Mutations in a minibinder designed against a Negativicutes single-stranded DNA-binding protein

The starting design was a 72-residue minibinder that laid two helices across the strands and neighbouring loops of its target, a single-stranded DNA-binding protein from Negativicutes.

Target sequence: MNQVSLVGRLAREPEVFYSQAGKAVAKYCLAVPKRINGETGADFINCVSFGKTAETIGNYVTKGQQIGVTGRMDPGKYTNKEGNTRYYPQVIVPSFTFGARPKTTSRNTPLDSEEIPF

Starting design: SSEEEEEEQEELFRMLQHTFRNEYQFLLEELAEAEGDPEAREELEEEFEDFLEIYRDFNKAMREFEARRRRS

The two are predicted to dock like this:
Amino acid sequence: MNQVSLVGRLAREPEVFYSQAGKAVAKYCLAVPKRINGETGADFINCVSFGKTAETIGNYVTKGQQIGVTGRMDPGKYTNKEGNTRYYPQVIVPSFTFGARPKTTSRNTPLDSEEIPF
Amino acid sequence: SSEEEEEEQEELFRMLQHTFRNEYQFLLEELAEAEGDPEAREELEEEFEDFLEIYRDFNKAMREFEARRRRS
């Protein structure tokens, strides 16, 4: 079994690559809270998503936004342009949700065009 | 600025190329493991086809980027 579940906030703006056909891959980093000897710190976990999930990340999730992810761990081994082996550990995330349930936003009228989803 | 941007783009392409190759292998393994479950296999095949569309576009973009780098 290879499964990772995390709740954290985006540490920086996501990096999104769009193909000519509009397909996407998104790279992002989660700051996951942790305690060290009773003190608060964070782990920074690299994540990647493809397709519709990547488009949603790029369109709606910004630095500081909390999300919950479930995916699998990838060691991220690759060869750079100099021919050297590098590692980029990352979680491959097929889908995401808000990590903390959003407070009940005012039940927005579906008539408010600023809040109409695609 | 242009040379620095192209170097960063090349590194991004190399990193993403590995990511796509790893996901491709993972999906092939998932398909093989679903052989005895026709409904799971059908769902995985649809997911795999969607992934291949993205992967094809990525490879095309990478080849076009490399072709531009060689001409400049």

On helix 1, L16, T19 and F20 covered a hydrophobic patch formed by target V25, V48 and F50. To one side, M15 met target Y78 and Y88; to the other, E23 formed a salt bridge with target R72. Helix 2 touched target F17, S19, K23 and F50. Residues not marked as the target's belong to the binder. All structures and outcomes here were computed, not measured in an assay.

Step 1. L12Q with E23I had no expected effect on affinity, so the starting design remained the current lead. L12 had rested against target K27, and E23 against target F50 and R72. The variant could not be placed reliably, but the result suggested that the salt bridge was dispensable at this stage.

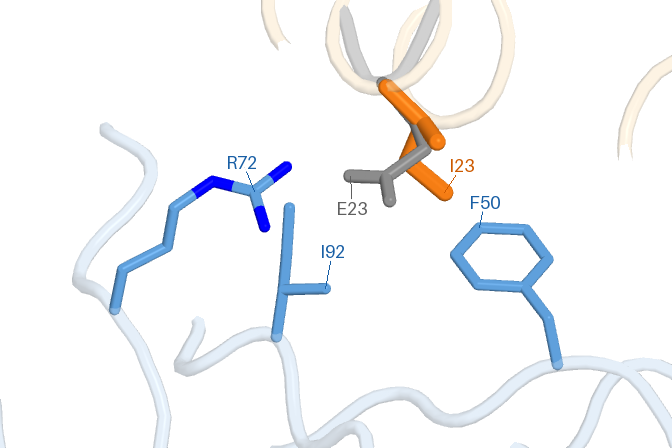
E23I overlaid on the earlier design's pose, with the old side chain gray, the new one orange, and target F50, R72 and I92 blue. Throughout, dashed lines are the polar contacts of just the one model drawn; the text counts only contacts that most of the models share.

Step 2. F26L was predicted to leave the interaction with the target alone, and was not kept. F26 had leaned on target R72. Where the leucine sat was uncertain, but the starting design apparently did not need a ring there.

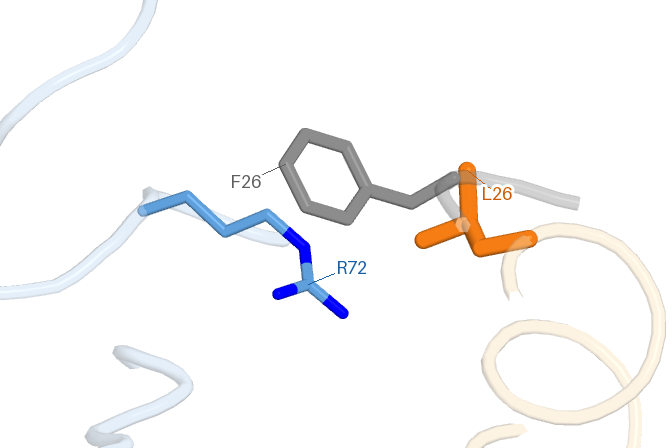
F26L beside target R72.

Step 3. The modelled interaction of the L16F, E23A variant kept the strength of the current lead, which stayed in place. L16 had touched target V25 and K27. No dependable pose emerged, though a larger hydrophobic residue seemed tolerable there, as did losing the charge of E23 again.

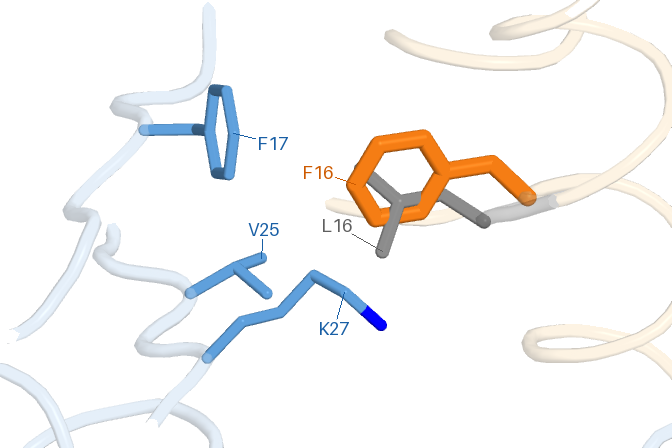
L16F with target F17, V25 and K27.

Step 4. The binder carrying L16S and D57N was predicted to hold the target more loosely, and was dropped. Serine offers little of the nonpolar surface that L16 had presented to target V25 and K27, while asparagine could alter the hydrogen bond from D57 to target S19. With the new contacts unresolved, either might have been responsible.

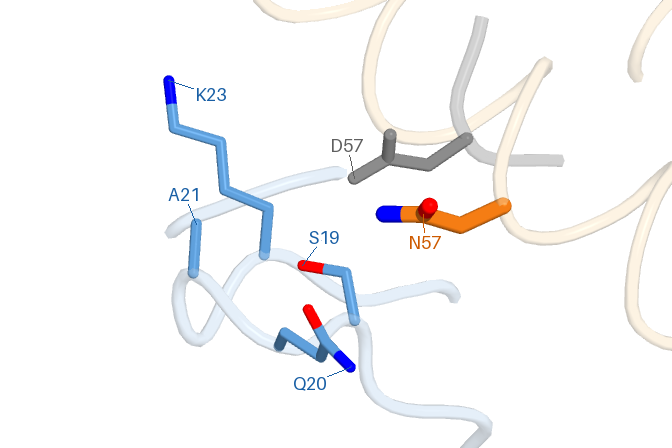
D57N with target S19, Q20, A21 and K23.

Step 5. With R14N and F58I, computed binding came out weaker than for the current lead, which was retained. R14 had reached target N80 and K81, and F58 had lain against target F17. The smaller replacements may have fallen short of these partners, although their placement was uncertain.

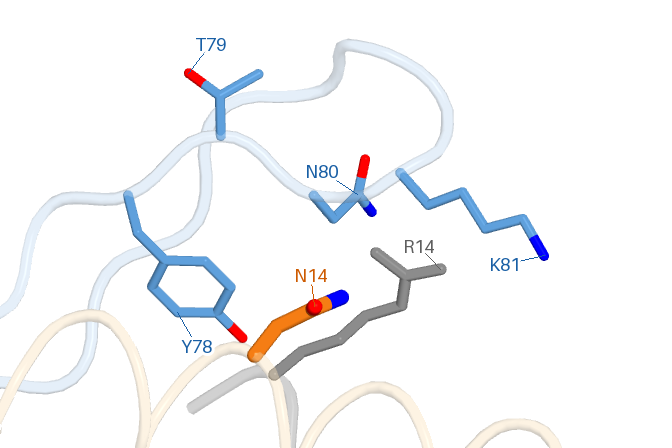
R14N with target Y78, T79, N80 and K81.

Step 6. For E23V with F58R, predicted binding deteriorated, and the pair was discarded. The model gave no trustworthy pose. Since other nonpolar replacements of E23 had been tolerated, suspicion fell on exchanging the ring beside target F17 for a charged side chain.

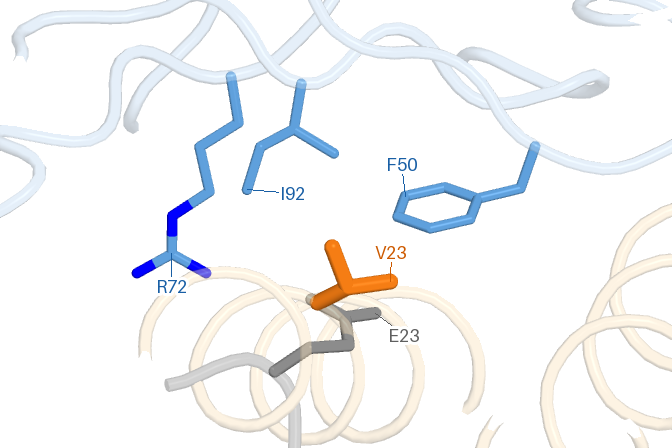
E23V with target F50, R72 and I92.

Step 7. The expected effect of E23D and F26Y on affinity was detrimental, and neither was kept. Both original residues had contacted target R72. A shorter acid next to a new hydroxyl may have fitted poorly around that arginine, but there was no reliable structure to confirm this.

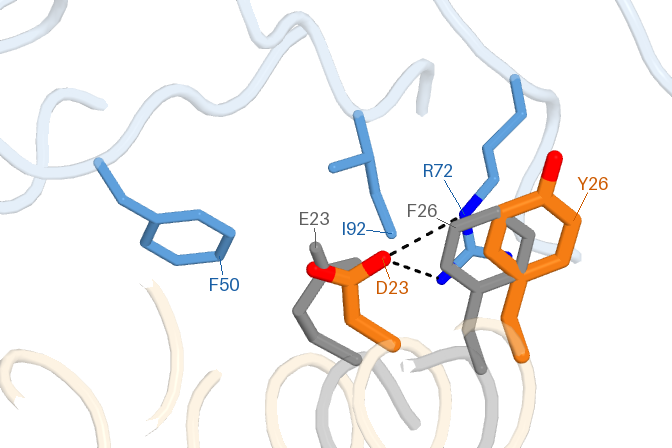
E23D and F26Y with target F50, R72 and I92.

Step 8. F13Y with R14Y was predicted to strengthen the interaction, and the variant became the current lead. Position 13 made no lasting target contact before or after. Y14 preserved the arginine's contacts with target N80 and K81 and added target Y78. Elsewhere, E11 gained a salt bridge to target R86, and L16 left target K27. Contact between aromatic rings was a plausible source of the gain, but neither mutation was tested alone.

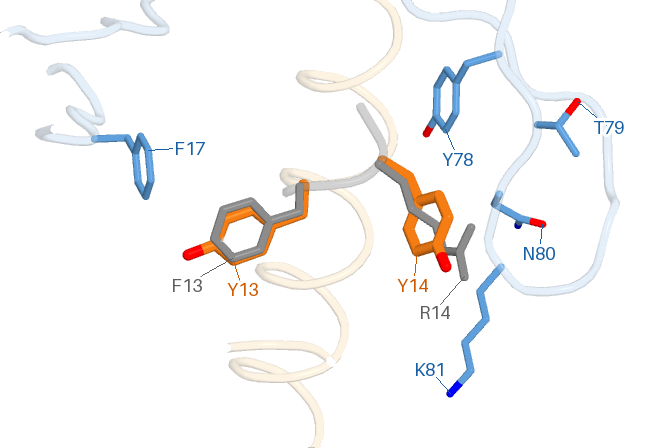
R14Y and F13Y with target F17, Y78, N80 and K81.

Step 9. The modelled interaction of the Y14F, E23K variant lost strength against the current lead, and it was set aside. Its pose was uncertain. Phenylalanine retained a ring like the one that had met target Y78, but lysine reversed the charge facing target R72. Repulsion was therefore a reasonable explanation, although the missing hydroxyl could also have mattered.

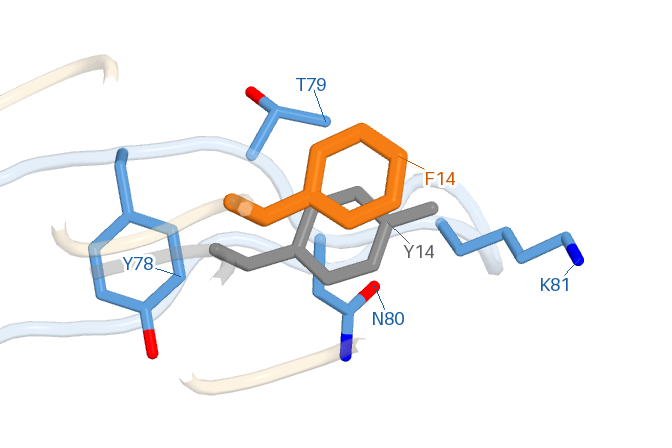
Y14F with target Y78, T79, N80 and K81.

Step 10. With T19A alone, the binder was predicted to hold the target far more tightly, and became the current lead. T19 had touched target V48 and F50 and hydrogen-bonded to target Q90; A19 sat against target V48 and I92. Alanine is small and favors helices, so it probably let helix 1 settle better on this nonpolar surface, outweighing the lost bond. Farther along, E10 and E11 exchanged polar links to target K81, Y78 and R86 for close contacts with target Y78, N80 and Y88.

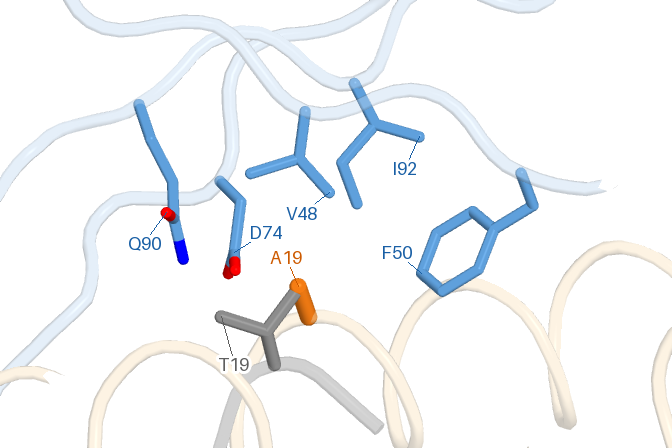
T19A with target V48, F50, D74, Q90 and I92.

Step 11. With L12I and Y13R, computed binding came out weaker, leaving the current lead unchanged. L12 had spanned target F17 and K27, whereas I12 reached only the lysine, perhaps because isoleucine branches closer to the backbone. Position 13 still lacked a steady partner. L16 gained target V48, but E10 lost target Y78 and N80, and H18 lost target D74.

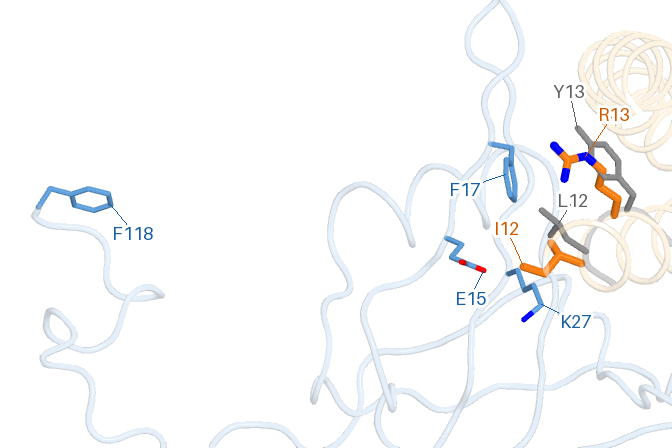
L12I and Y13R with target E15, F17, K27 and F118.

Step 12. For M15Y with I54W, predicted binding deteriorated sharply, and both were dropped. M15 had fitted among target G76, Y78 and Y88, and I54 among target S19, K23, A24, V25 and F118. Bulky rings may have crowded either site; the variant found no convincing position on the target.

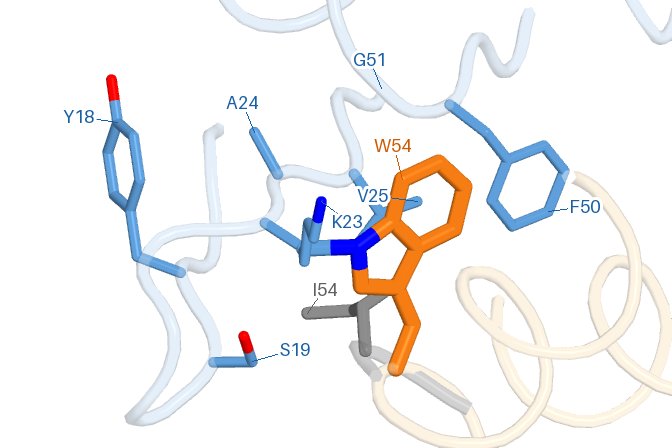
I54W with target S19, K23, A24, V25 and F50.

Step 13. The expected effect of Y13N and F26L on affinity was strongly detrimental, and the variant, which could not be placed reliably, was discarded. F26L had been neutral in the starting design, but the ring beside target R72 might have mattered more by now. Alternatively, asparagine may have destabilized helix 1, even though Y13 had no steady target contact.

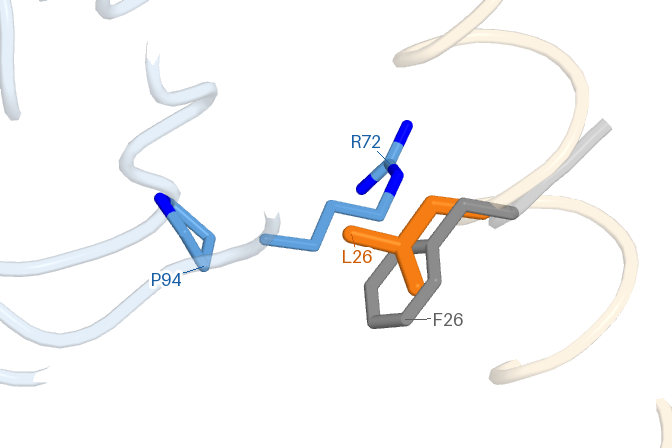
F26L with target R72 and P94.

Step 14. F26W with F51L was predicted to weaken the interaction greatly, and was not kept. Like their predecessors, W26 touched target R72 and L51 touched target F50, so these contacts did not explain the loss. Changes elsewhere hinted at a shifted fit: N22 lost its hydrogen bond to target D74, E10 left target Y78 and N80, H18 gained target K77, and R69 approached the similarly charged target K81.

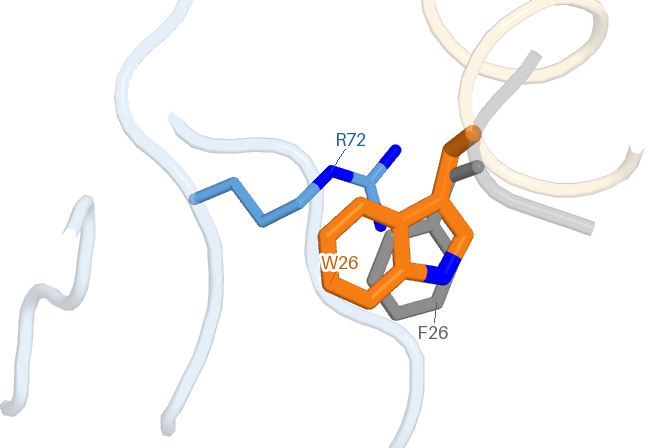
F26W beside target R72.

Step 15. The modelled interaction of the I54Y variant lost strength against the current lead, so isoleucine stayed. Y54 kept most of the old contacts and added hydrogen bonds to the backbone of target F17 and V25. However, F20 parted from target V25, E53 from target K23, and N22 lost its bond to target D74. The larger ring seemed to gain its bonds at the expense of the surrounding fit.

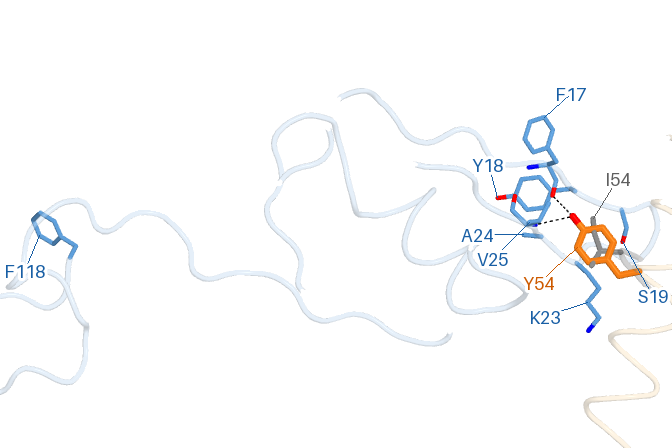
I54Y with target F17, S19, K23, A24 and V25.

Step 16. The binder carrying F26Y was predicted to bind much like the current lead, and did not replace it. Either ring rested on target R72, and the hydroxyl added no contact. This pointed toward E23D as the liability in step 7, although the background differed.

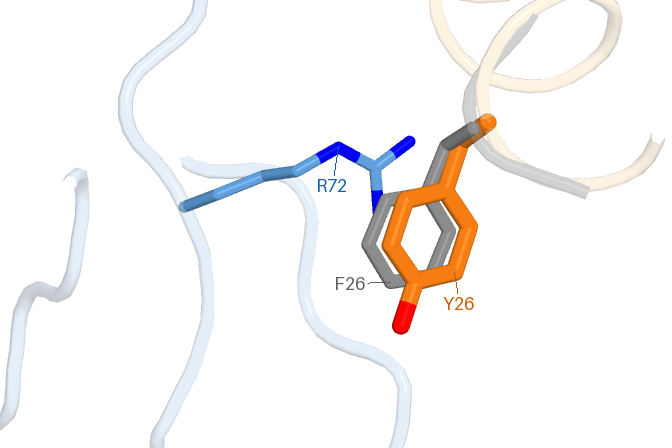
F26Y beside target R72.

Step 17. With M15H and E53D, computed binding came out stronger, and both were adopted. H15 lost methionine's contact with target G76 but stayed against target Y78 and Y88, kept the bond from its own backbone to target Q90, and added a hydrogen bond to target Y78. D53 remained beside target K23 and gained a hydrogen bond to target S19. Meanwhile, H18 engaged target K77 and E10 regained its salt bridge with target K81, as the close contacts E10 and E11 had acquired in step 10 disappeared. Compact polar groups may have suited both sites, but their contributions were not separated.

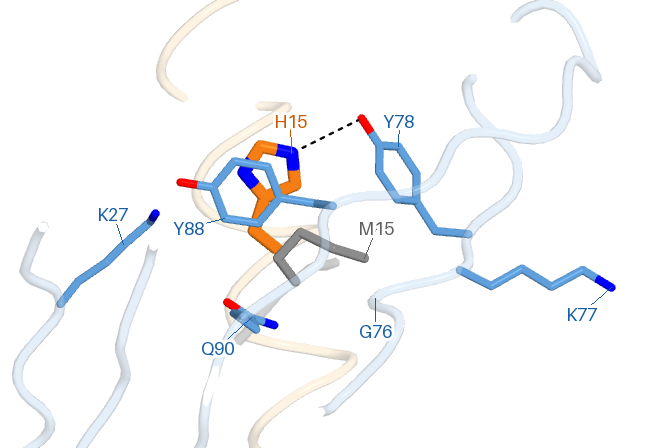
M15H with target G76, K77, Y78, Y88 and Q90.

The best design overall combined F13Y, R14Y, M15H, T19A and E53D. Its interface was modelled with confidence, and its predicted binding was far stronger than that of the starting design.

Final design: SSEEEEEEQEELYYHLQHAFRNEYQFLLEELAEAEGDPEAREELEEEFEDFLDIYRDFNKAMREFEARRRRS

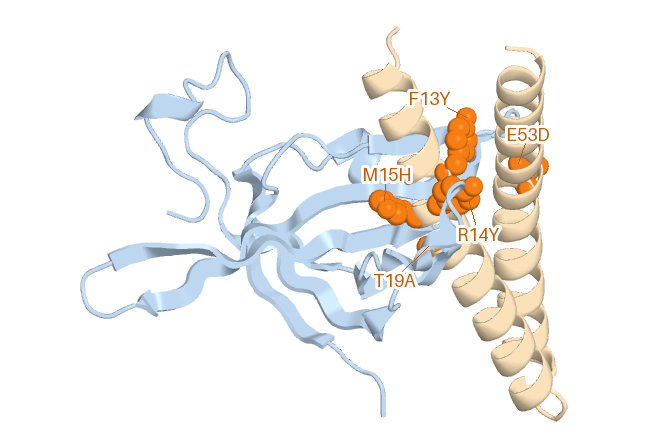
The final complex, with the target pale blue, the binder pale orange, and side chains that differ from the start as orange spheres.

The predictions favored a binder that fitted closely over target V25, V48 and F50. The clearest preferences, each isolated by a single mutation, were alanine over threonine at binder position 19 and isoleucine over tyrosine at 54. In both cases the residue offering extra hydrogen bonds fared worse. Hydrophobic L12, L16, F20 and F51 completed this surface. On the evidence of paired mutations, the predictions also favored tyrosines at 13 and 14, the latter against target Y78, a hydrogen-bonding histidine at 15, and a short acid at 53 near target S19 and K23. Beside target R72, phenylalanine and tyrosine served about equally at 26.

Besides a large ring at 54, the predictions argued against serine at 16, lysine at 23, and giving up the aromatic residues at 13, 51 or 58, though each of these further changes was seen only alongside another mutation.